The target is the lasso peptide biosynthesis PqqD family chaperone from Amycolatopsis halotolerans.

Target sequence: MATANDCVRAEKRELTLALQLSDHVTMTSVDDSVVLLDERKGRYWQLNSTAAGILRELVAGSRPEDLRDRLAAASGADRDTVERDMRDFVRQLQSAGLISGR

Starting antibody Fv, numbered sequentially along each chain: VH: QVQLQESGPGLVKPSETLSVTCTVSGGSSIGGFYYWGWIRQPPGKGLEWIGSIIGGRITFYNPSLKSRVTISVDTSKNQFSLKLSSVTAADTAVYYCARGGYDETGRGIILIFTYFDHWGQGTLVTVSS VL: DIQMTQSPSTLSASVGDSVTITCRASQSISSYLAWYQQKPGKAPKLLIYKASTLQSGVPSRFSGSGSGTEFTLTISSLQPDDFATYYCQQDNSYPYTFGQGTKLEIK

Here is the predicted structure of the unmutated complex.
């Protein structure tokens, strides 16, 4: 599995606890981006550097609230917008079967 | 705009290896994030996906052909190639190379699709004694 | 493998007609379905992806619908340029299988 097989995944709503890649999904870093491969279906997803950072942090167990606040501070964006964008991002990955958990 | 062109011998003897190369021009890099695929069509028949490569590294092959097929890349020439070993008359077909499409779903996610939005013109390879 | 079955195999119609071609999958493919047009001696041309999204440059008289296992391609107000063979393809999971084709002929 050598590198050859390395596919490498306030309000009223909160992102839930730790997320993990689905069993058949692998995550590979390419420069500042991330590639997610669904090895059962052969479907391929690319995340840009911002999205890759978010996924890496959430999979590593960062609290969504803390990540939201850091992203808002770094970008100057309003916290509610960042939270909504993060929530929509997680939902997209979940609906594609790429991650599990809350 | 991307252009794909197949090249290779038009005649291959049975039991030998069929080899076709696709040259990609017009801005797309073979080492990038697109699916690059091979599809064939026997004369007067339908289409069969042979296999694809993505990122210049990761290959997916049709299980029906997996034991005989290899797809490889040459990033310096922006080419990817198909080899199909131990051919028979059943392998006579027009061979197409193609690029998979993509869609931005928002939030920094790009779905790389395996429908093919750009195709080469095809090259007929005949397997005959 | 996911089997894709098109109907009808051949369809005769006149310029100005509206026609519908059906594609059925042997198991759910969600909305991962593409439609292609192919003319003799030419490569297939993508018309529709994600079941219903029109490829850039394709006339709006082409439309697609469906999800799960049953999909349709509709061509309204047929033009002479539309007489060709049409293929569906699932891109849900490999092997990425095609339907057997529907030949649209002038009546």
């Amino acid at each position: 599995m050598a590198t050859a097989n390395d596919c490498v995944r306030a309000e009223k709503r909160e992102l839930t606890l730790a997320l993990q890649l689905s069993d058949h999904v692998t995550m590979t870093s390419v420069d500042d981006s991330v590639v997610l491969l669904d090895e059962r279906k052969g479907r391929y997803w690319q995340l840009n550097s911002t999205a890759a950072g978010i996924l890496r942090e959430l999979v590593a167990g960062s609290r969504p609230e803390d990540l939201r606040d850091r992203l808002a501070a770094a970008s100057g964006a309003d916290r509610d917008t960042v939270e909504r964008d993060m929530r929509d991002f997680v939902r997209q990955l979940q609906s594609a079967g790429l991650i599990s958990g809350r | 705009q991307v252009q794909l062109q197949e090249s290779g011998p038009g005649l291959v003897k049975p039991s030998e290896t069929l080899s076709v190369t696709c040259t990609v021009s017009g801005g797309s890099s073979i080492g990038g994030f697109y699916y690059w695929g091979w599809i064939r069509q026997p004369p007067g028949k339908g289409l069969e996906w042979i296999g694809s490569i993505i990122g210049g590294r990761i290959t997916f092959y049709n299980p029906s052909l997996k034991s005989r097929v290899t797809i490889s890349v040459d990033t310096s020439k922006n080419q990817f190639s198909l080899k199909l070993s131990s051919v028979t008359a059943a392998d006579t077909a027009v061979y197409y190379c193609a690029r998979g499409g993509y869609d931005e779903t928002g939030r920094g996610i790009i779905l790389i699709f395996t429908y093919f939005d750009h195709w080469g013109q095809g090259t007929l390879v005949t397997v005959s004694s | 493998d996911i089997q894709m079955t098109q109907s009808p195999s051949t369809l005769s119609a006149s310029v100005g007609d509206s026609v519908t071609i059906t594609c059925r999958a042997s198991q759910s493919i969600s909305s991962y379905l593409a439609w292609y047009q192919q003319k003799p001696g030419k490569a297939p041309k993508l018309l529709i992806y994600k079941a219903s999204t029109l490829q850039s440059g394709v006339p709006s008289r082409f439309s697609g619908s469906g999800s799960g296992t049953e999909f349709t391609l509709t061509i309204s107000s047929l033009q002479p340029d539309d007489f060709a063979t049409y293929y569906c393809q699932q891109d849900n999971s490999y092997p990425y299988t095609f339907g057997q084709g529907t030949k649209l002929e002038i009546k």

All structures and binding effects here are computed predictions, not measurements.

## Heavy Phe60Ser

Once heavy Phe60Ser is in the sequence, predicted affinity is far higher. The starting design has no reliable pose, so there are no old contacts to compare. In the mutant, this CDR-H2 serine only grazes target Tyr44, which suggests that the benefit comes from removing an obstructive ring. The mutant becomes the running best.

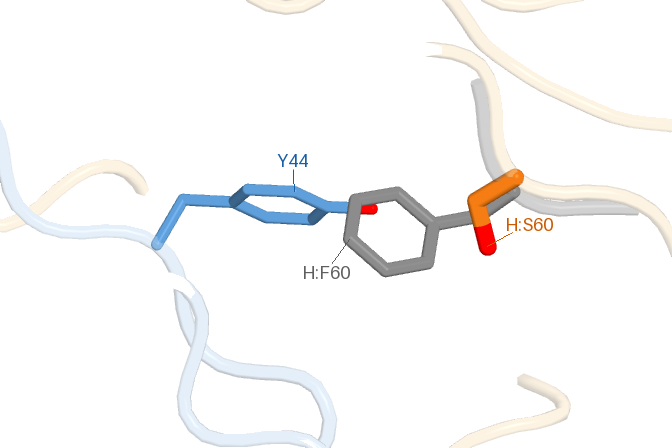
Heavy Phe60Ser beside target Tyr44, with the old binder laid onto the new pose, the old side chain gray, the new one orange and target residues blue. In every panel, a dashed line is a polar contact in that particular model; only those that persist from model to model count as bonds in the text.

## Heavy Arg107Tyr

The heavy Arg107Tyr mutant is predicted to outperform the running best. In CDR-H3, the arginine forms salt bridges with target Asp85 and Asp88 and rests against Asp88, Phe89 and Gln92. Tyrosine lies along all four helix residues and hydrogen-bonds to Asp88, while heavy Thr105 gains a backbone hydrogen bond to target Gln92. Despite its acids, this patch seems to suit a neutral, polar side chain. The edit is kept.

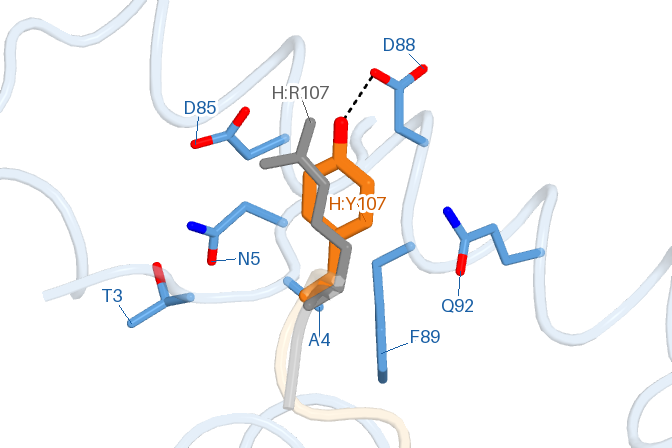
Heavy Arg107Tyr with target Asp85, Asp88, Phe89 and Gln92.

## Heavy Tyr35Phe

Relative to the running best, heavy Tyr35Phe probably binds better, according to the prediction. Either ring at this CDR-H1 position meets target Tyr44. With the hydroxyl gone, heavy Phe33 gains contact with target Val30 and Val35, and heavy Ser60 hydrogen-bonds to Tyr44. Dropping an unpaired polar group may let the neighboring loops settle closer. The edit carries forward.

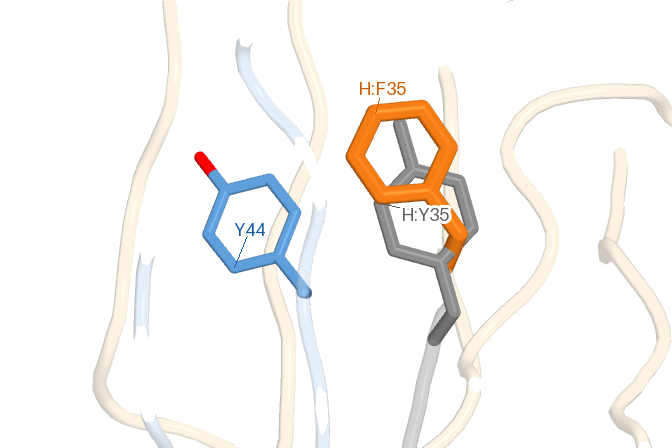
Heavy Tyr35Phe next to target Tyr44.

## Heavy Tyr107Leu

For heavy Tyr107Leu, the computed verdict is a loss. Leucine still covers target Asp85, Asp88 and Phe89, but gives up the Asp88 hydrogen bond and the contact with Gln92. Heavy Thr105 also loses its backbone bond to target Gln92, and heavy Ile110 its packing against target Gln46. A pure hydrocarbon seems a poor match for this largely polar surface. Tyrosine stays.

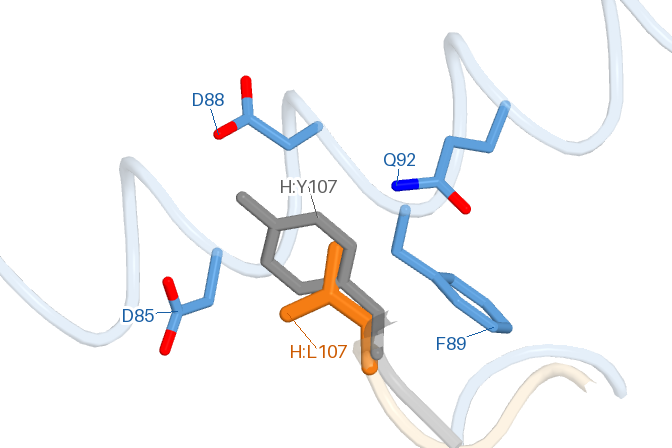
Heavy Tyr107Leu with target Asp85, Asp88, Phe89 and Gln92.

## Heavy Ile58Gln

Heavy Ile58Gln sends predicted binding far below the running best. The CDR-H2 isoleucine sits against target Thr28 and Val35, whereas glutamine offers only a hydrogen bond to Thr28. Heavy Phe33 leaves target Val30, Ser33 and Val35, and new CDR-H3 contacts with target Trp45 and Leu47 do not compensate. The likely cost is lost nonpolar cover on the target's strands. The edit is dropped.

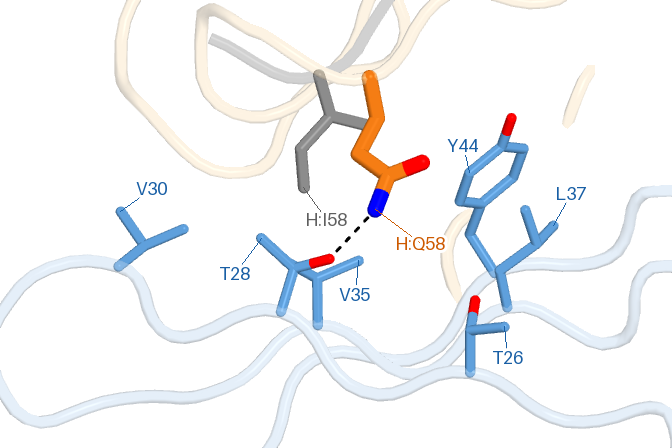
Heavy Ile58Gln among target Thr28, Val30, Val35, Leu37 and Tyr44.

## Heavy Ile54Val and light Asn92Asp

With heavy Ile54Val and light Asn92Asp in place, affinity is expected to be higher. In CDR-H2, the smaller valine keeps isoleucine's contact with target Tyr44, and heavy Thr114 now joins it there. In CDR-L3, asparagine's hydrogen bonds to target Arg43 give way to salt bridges from aspartate to both Lys41 and Arg43. Charge pairing is a plausible explanation, though neither edit is tested alone. Both enter the running best.

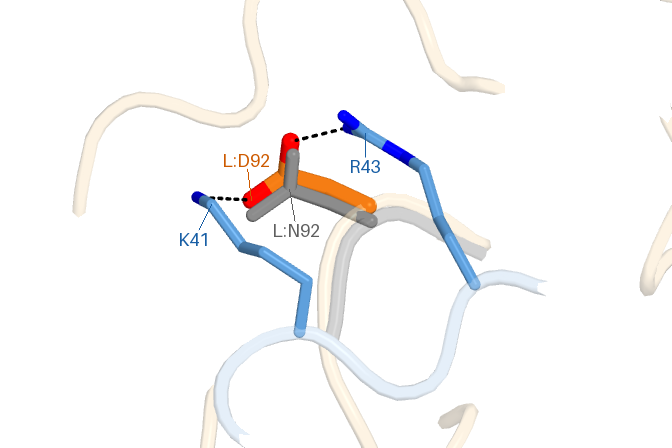
Light Asn92Asp facing target Lys41 and Arg43.

## Heavy Arg57Asn

Against the target, the heavy Arg57Asn mutant is predicted to perform on par with the running best. The CDR-H2 arginine hydrogen-bonds to the backbone of target Ser29 and leans on Val30, while asparagine makes no lasting contact. Those interactions apparently add little. Arginine is retained.

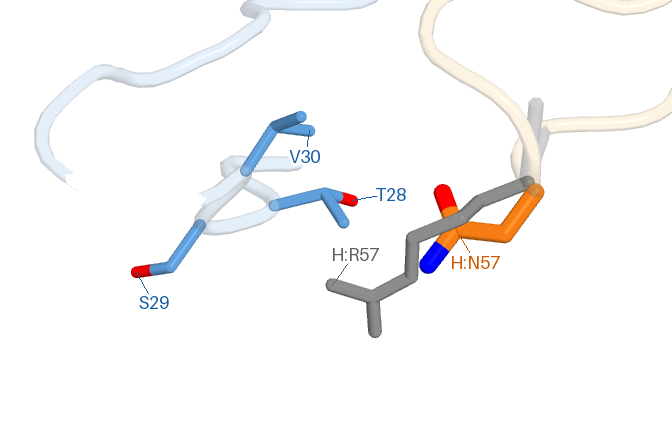
Heavy Arg57Asn near target Thr28, Ser29 and Val30.

## Light Ser93Pro and Tyr94Trp

Light Ser93Pro with light Tyr94Trp is modelled as binding about the same as the running best. In CDR-L3, serine brushes target Lys41, and proline brushes Arg40 as well. Tryptophan preserves tyrosine's backbone hydrogen bond to Lys41 and adds packing against target Gly42. However, light Asp92 now touches Lys41 without a salt bridge, so gains and losses may cancel. Neither edit is kept.

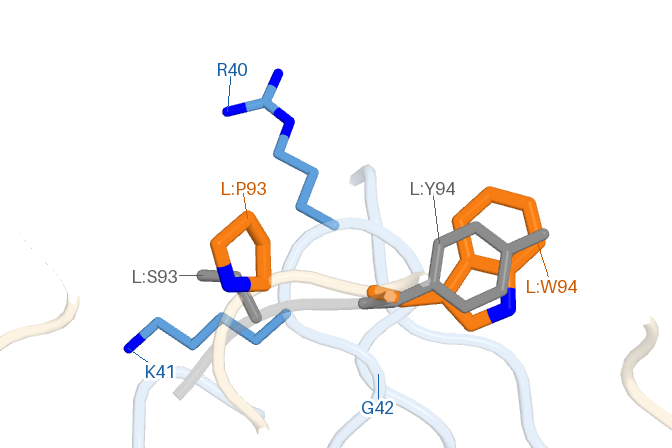
Light Ser93Pro and Tyr94Trp along target Arg40, Lys41 and Gly42.

## Heavy Arg57Glu

Heavy Arg57Glu comes out roughly neutral in the prediction. Glutamate keeps the contact with target Val30 and loses the bond to the Ser29 backbone. Since both removing and reversing the charge make little difference, this position appears tolerant. The running best stands.

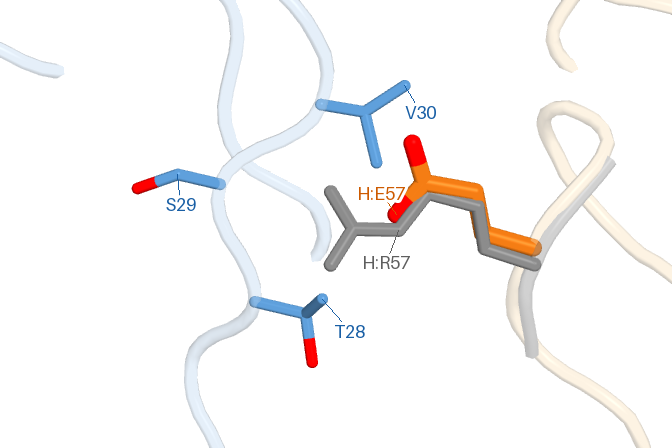
Heavy Arg57Glu near target Thr28, Ser29 and Val30.

## Heavy Gly55Glu and Tyr107Gly

Heavy Gly55Glu with heavy Tyr107Gly brings predicted binding down from the running best. In CDR-H2, glycine scarcely reaches target Val30, whereas glutamate presses against it and hydrogen-bonds to Gln46. At position 107, tyrosine's packing and hydrogen bond shrink to faint contacts with target Ala51, Phe89 and Gln92. Heavy Phe33 also loses its hold on target Val30, Ser33 and Val35. Either uncovering the helix or crowding the strands could be responsible. Both edits are discarded.

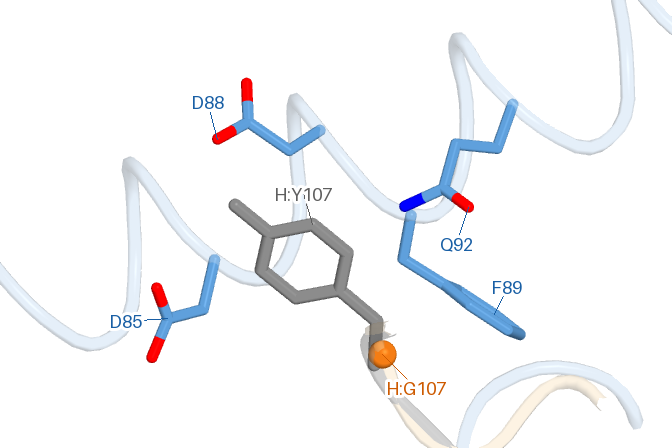
Heavy Tyr107Gly with target Asp85, Asp88, Phe89 and Gln92.

## Heavy Phe35Met and Ile58Thr

Once heavy Phe35Met and heavy Ile58Thr are introduced, predicted affinity is lower. Methionine meets target Tyr44 as phenylalanine does, but threonine trades isoleucine's contacts with target Thr28 and Val35 for Leu37 and Tyr44. Heavy Phe33 again comes away, while heavy Ser60 engages target Tyr44 further and light Ser93 settles against target Lys41. The result fits a preference for a nonpolar residue at 58, although methionine may share the blame. Neither edit carries forward.

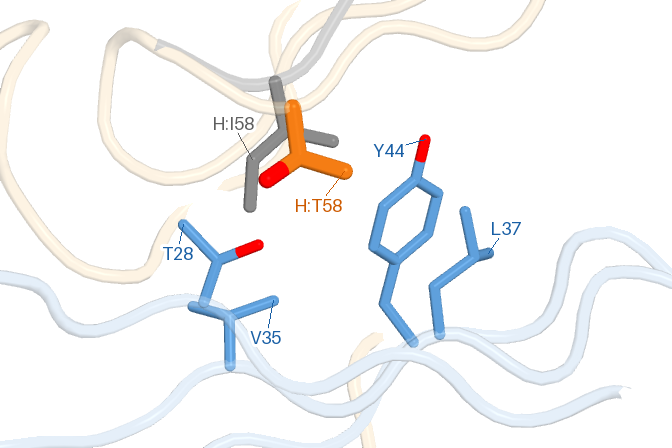
Heavy Ile58Thr with target Thr28, Val35, Leu37 and Tyr44.

## Heavy Val54Tyr and Ile112Pro

The mutant with heavy Val54Tyr and heavy Ile112Pro is predicted to perform far worse than the running best. Tyrosine extends valine's contact with target Tyr44 to Val35 and Gln46, hydrogen-bonding to the latter, while heavy Phe33 loses its contacts with target Val30, Ser33 and Val35. In CDR-H3, proline still touches Tyr44 but loses isoleucine's backbone hydrogen bond to it. Proline lacks an amide hydrogen and may disrupt strand pairing, though tyrosine's bulk could also contribute. Both edits are dropped.

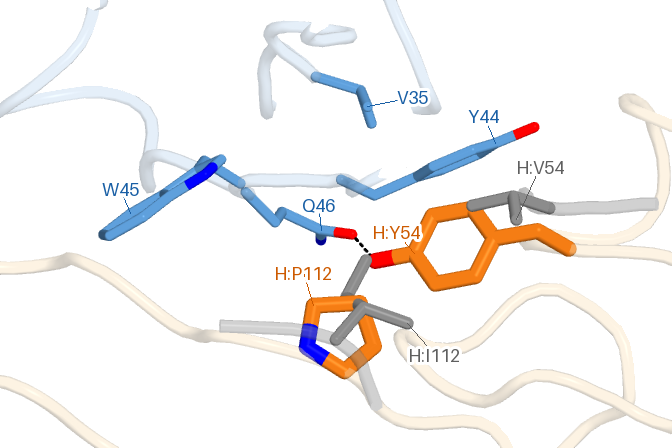
Heavy Val54Tyr and Ile112Pro against target Val35, Tyr44, Trp45 and Gln46.

## Heavy Thr105Ile and Asp117Ala

Relative to the running best, heavy Thr105Ile with heavy Asp117Ala is expected to bind better. Both lie in CDR-H3. Isoleucine replaces threonine's hydrogen bonds to target Gln92 with packing, and heavy Ile109 loses its own contact there. Position 117 has no stable contact before or after. The contacts do not explain the gain, and neither edit can be credited alone. Both are kept.

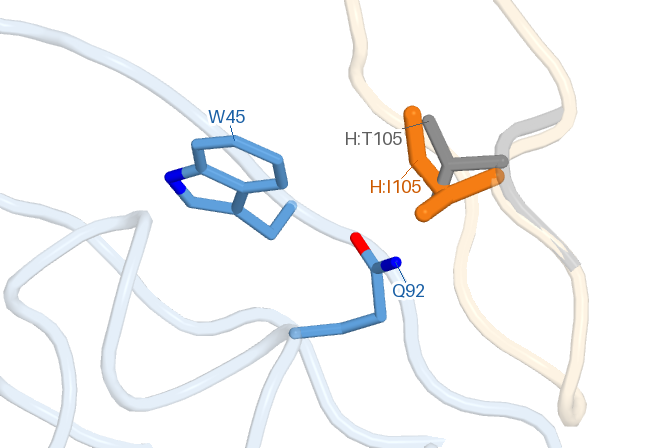
Heavy Thr105Ile near target Trp45 and Gln92.

## Heavy Ile112Ala

For heavy Ile112Ala, the computed verdict is a large loss. Alanine retains both the backbone hydrogen bond and contact with target Tyr44. Yet heavy Ser60 loses its bond to Tyr44 and heavy Phe33 leaves target Val30 and Ser33, while heavy Ile109 picks up target Trp45. Backbone pairing alone seems insufficient, and isoleucine's branched bulk probably supports the surrounding interface. Isoleucine stays.

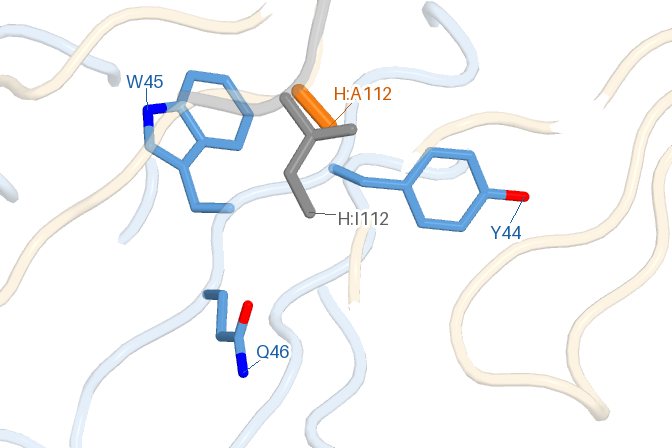
Heavy Ile112Ala beside target Tyr44, Trp45 and Gln46.

## Heavy Tyr107Asn

Heavy Tyr107Asn leaves predicted binding about level with the running best. Asparagine gives up target Asp85 and Asp88 but still touches Phe89 and hydrogen-bonds to Gln92. Heavy Ile105 and Ile109 add interactions with target Gln92, and heavy Ile112 with target Trp45. A neutral hydrogen-bonding group may therefore matter more here than a ring. Heavy Phe33 loses target Val30, Ser33 and Val35 here too, so that change does not always mean a worse prediction. Tyrosine is retained.

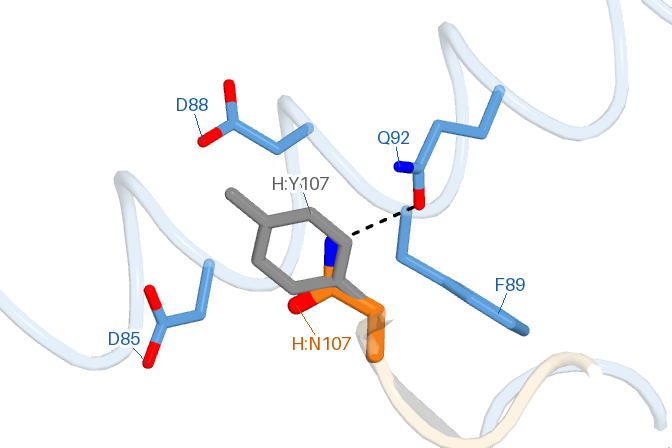
Heavy Tyr107Asn with target Asp85, Asp88, Phe89 and Gln92.

## What the predictions favor

The best design overall carries heavy Tyr35Phe, Ile54Val, Phe60Ser, Thr105Ile, Arg107Tyr and Asp117Ala, plus light Asn92Asp. It has a confidently modelled interface and is predicted to bind far better than the start.

Final sequence: VH: QVQLQESGPGLVKPSETLSVTCTVSGGSSIGGFYFWGWIRQPPGKGLEWIGSIVGGRITSYNPSLKSRVTISVDTSKNQFSLKLSSVTAADTAVYYCARGGYDEIGYGIILIFTYFAHWGQGTLVTVSS VL: DIQMTQSPSTLSASVGDSVTITCRASQSISSYLAWYQQKPGKAPKLLIYKASTLQSGVPSRFSGSGSGTEFTLTISSLQPDDFATYYCQQDDSYPYTFGQGTKLEIK

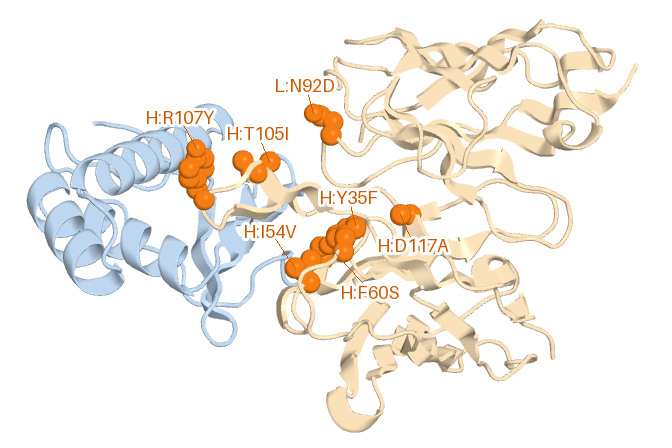
The whole final complex, with the target pale blue, the binder pale orange and side chains that differ from the start as orange spheres.

The modelled interface centers on CDR-H3, where heavy Gly108, Ile110 and Ile112 pair backbone to backbone with target Asn48, Gln46 and Tyr44. Heavy Leu111 covers target Trp45, and heavy Ile109 covers target Phe89 and Leu93. Around target Tyr44, the predictions favor isoleucine at heavy 112, phenylalanine at 35, a compact nonpolar residue at 54 and a small serine at 60.

Target Thr28 and Val35 appear to want nonpolar cover from heavy Ile58, with heavy Phe33 nearby. The helix bearing target Asp88 and Gln92 favors a neutral hydrogen-bonding residue at heavy 107, either tyrosine or asparagine. Target Lys41 and Arg43 appear suited to an acid at light 92, although that evidence comes from a paired edit. Heavy 57 tolerates varied polar residues.

The predictions argue against phenylalanine at heavy 60, glutamine at 58, leucine or arginine at 107 and alanine at 112. Proline at heavy 112, tyrosine at 54, threonine at 58 and glycine at 107 are also suspect, though each is seen only alongside another edit.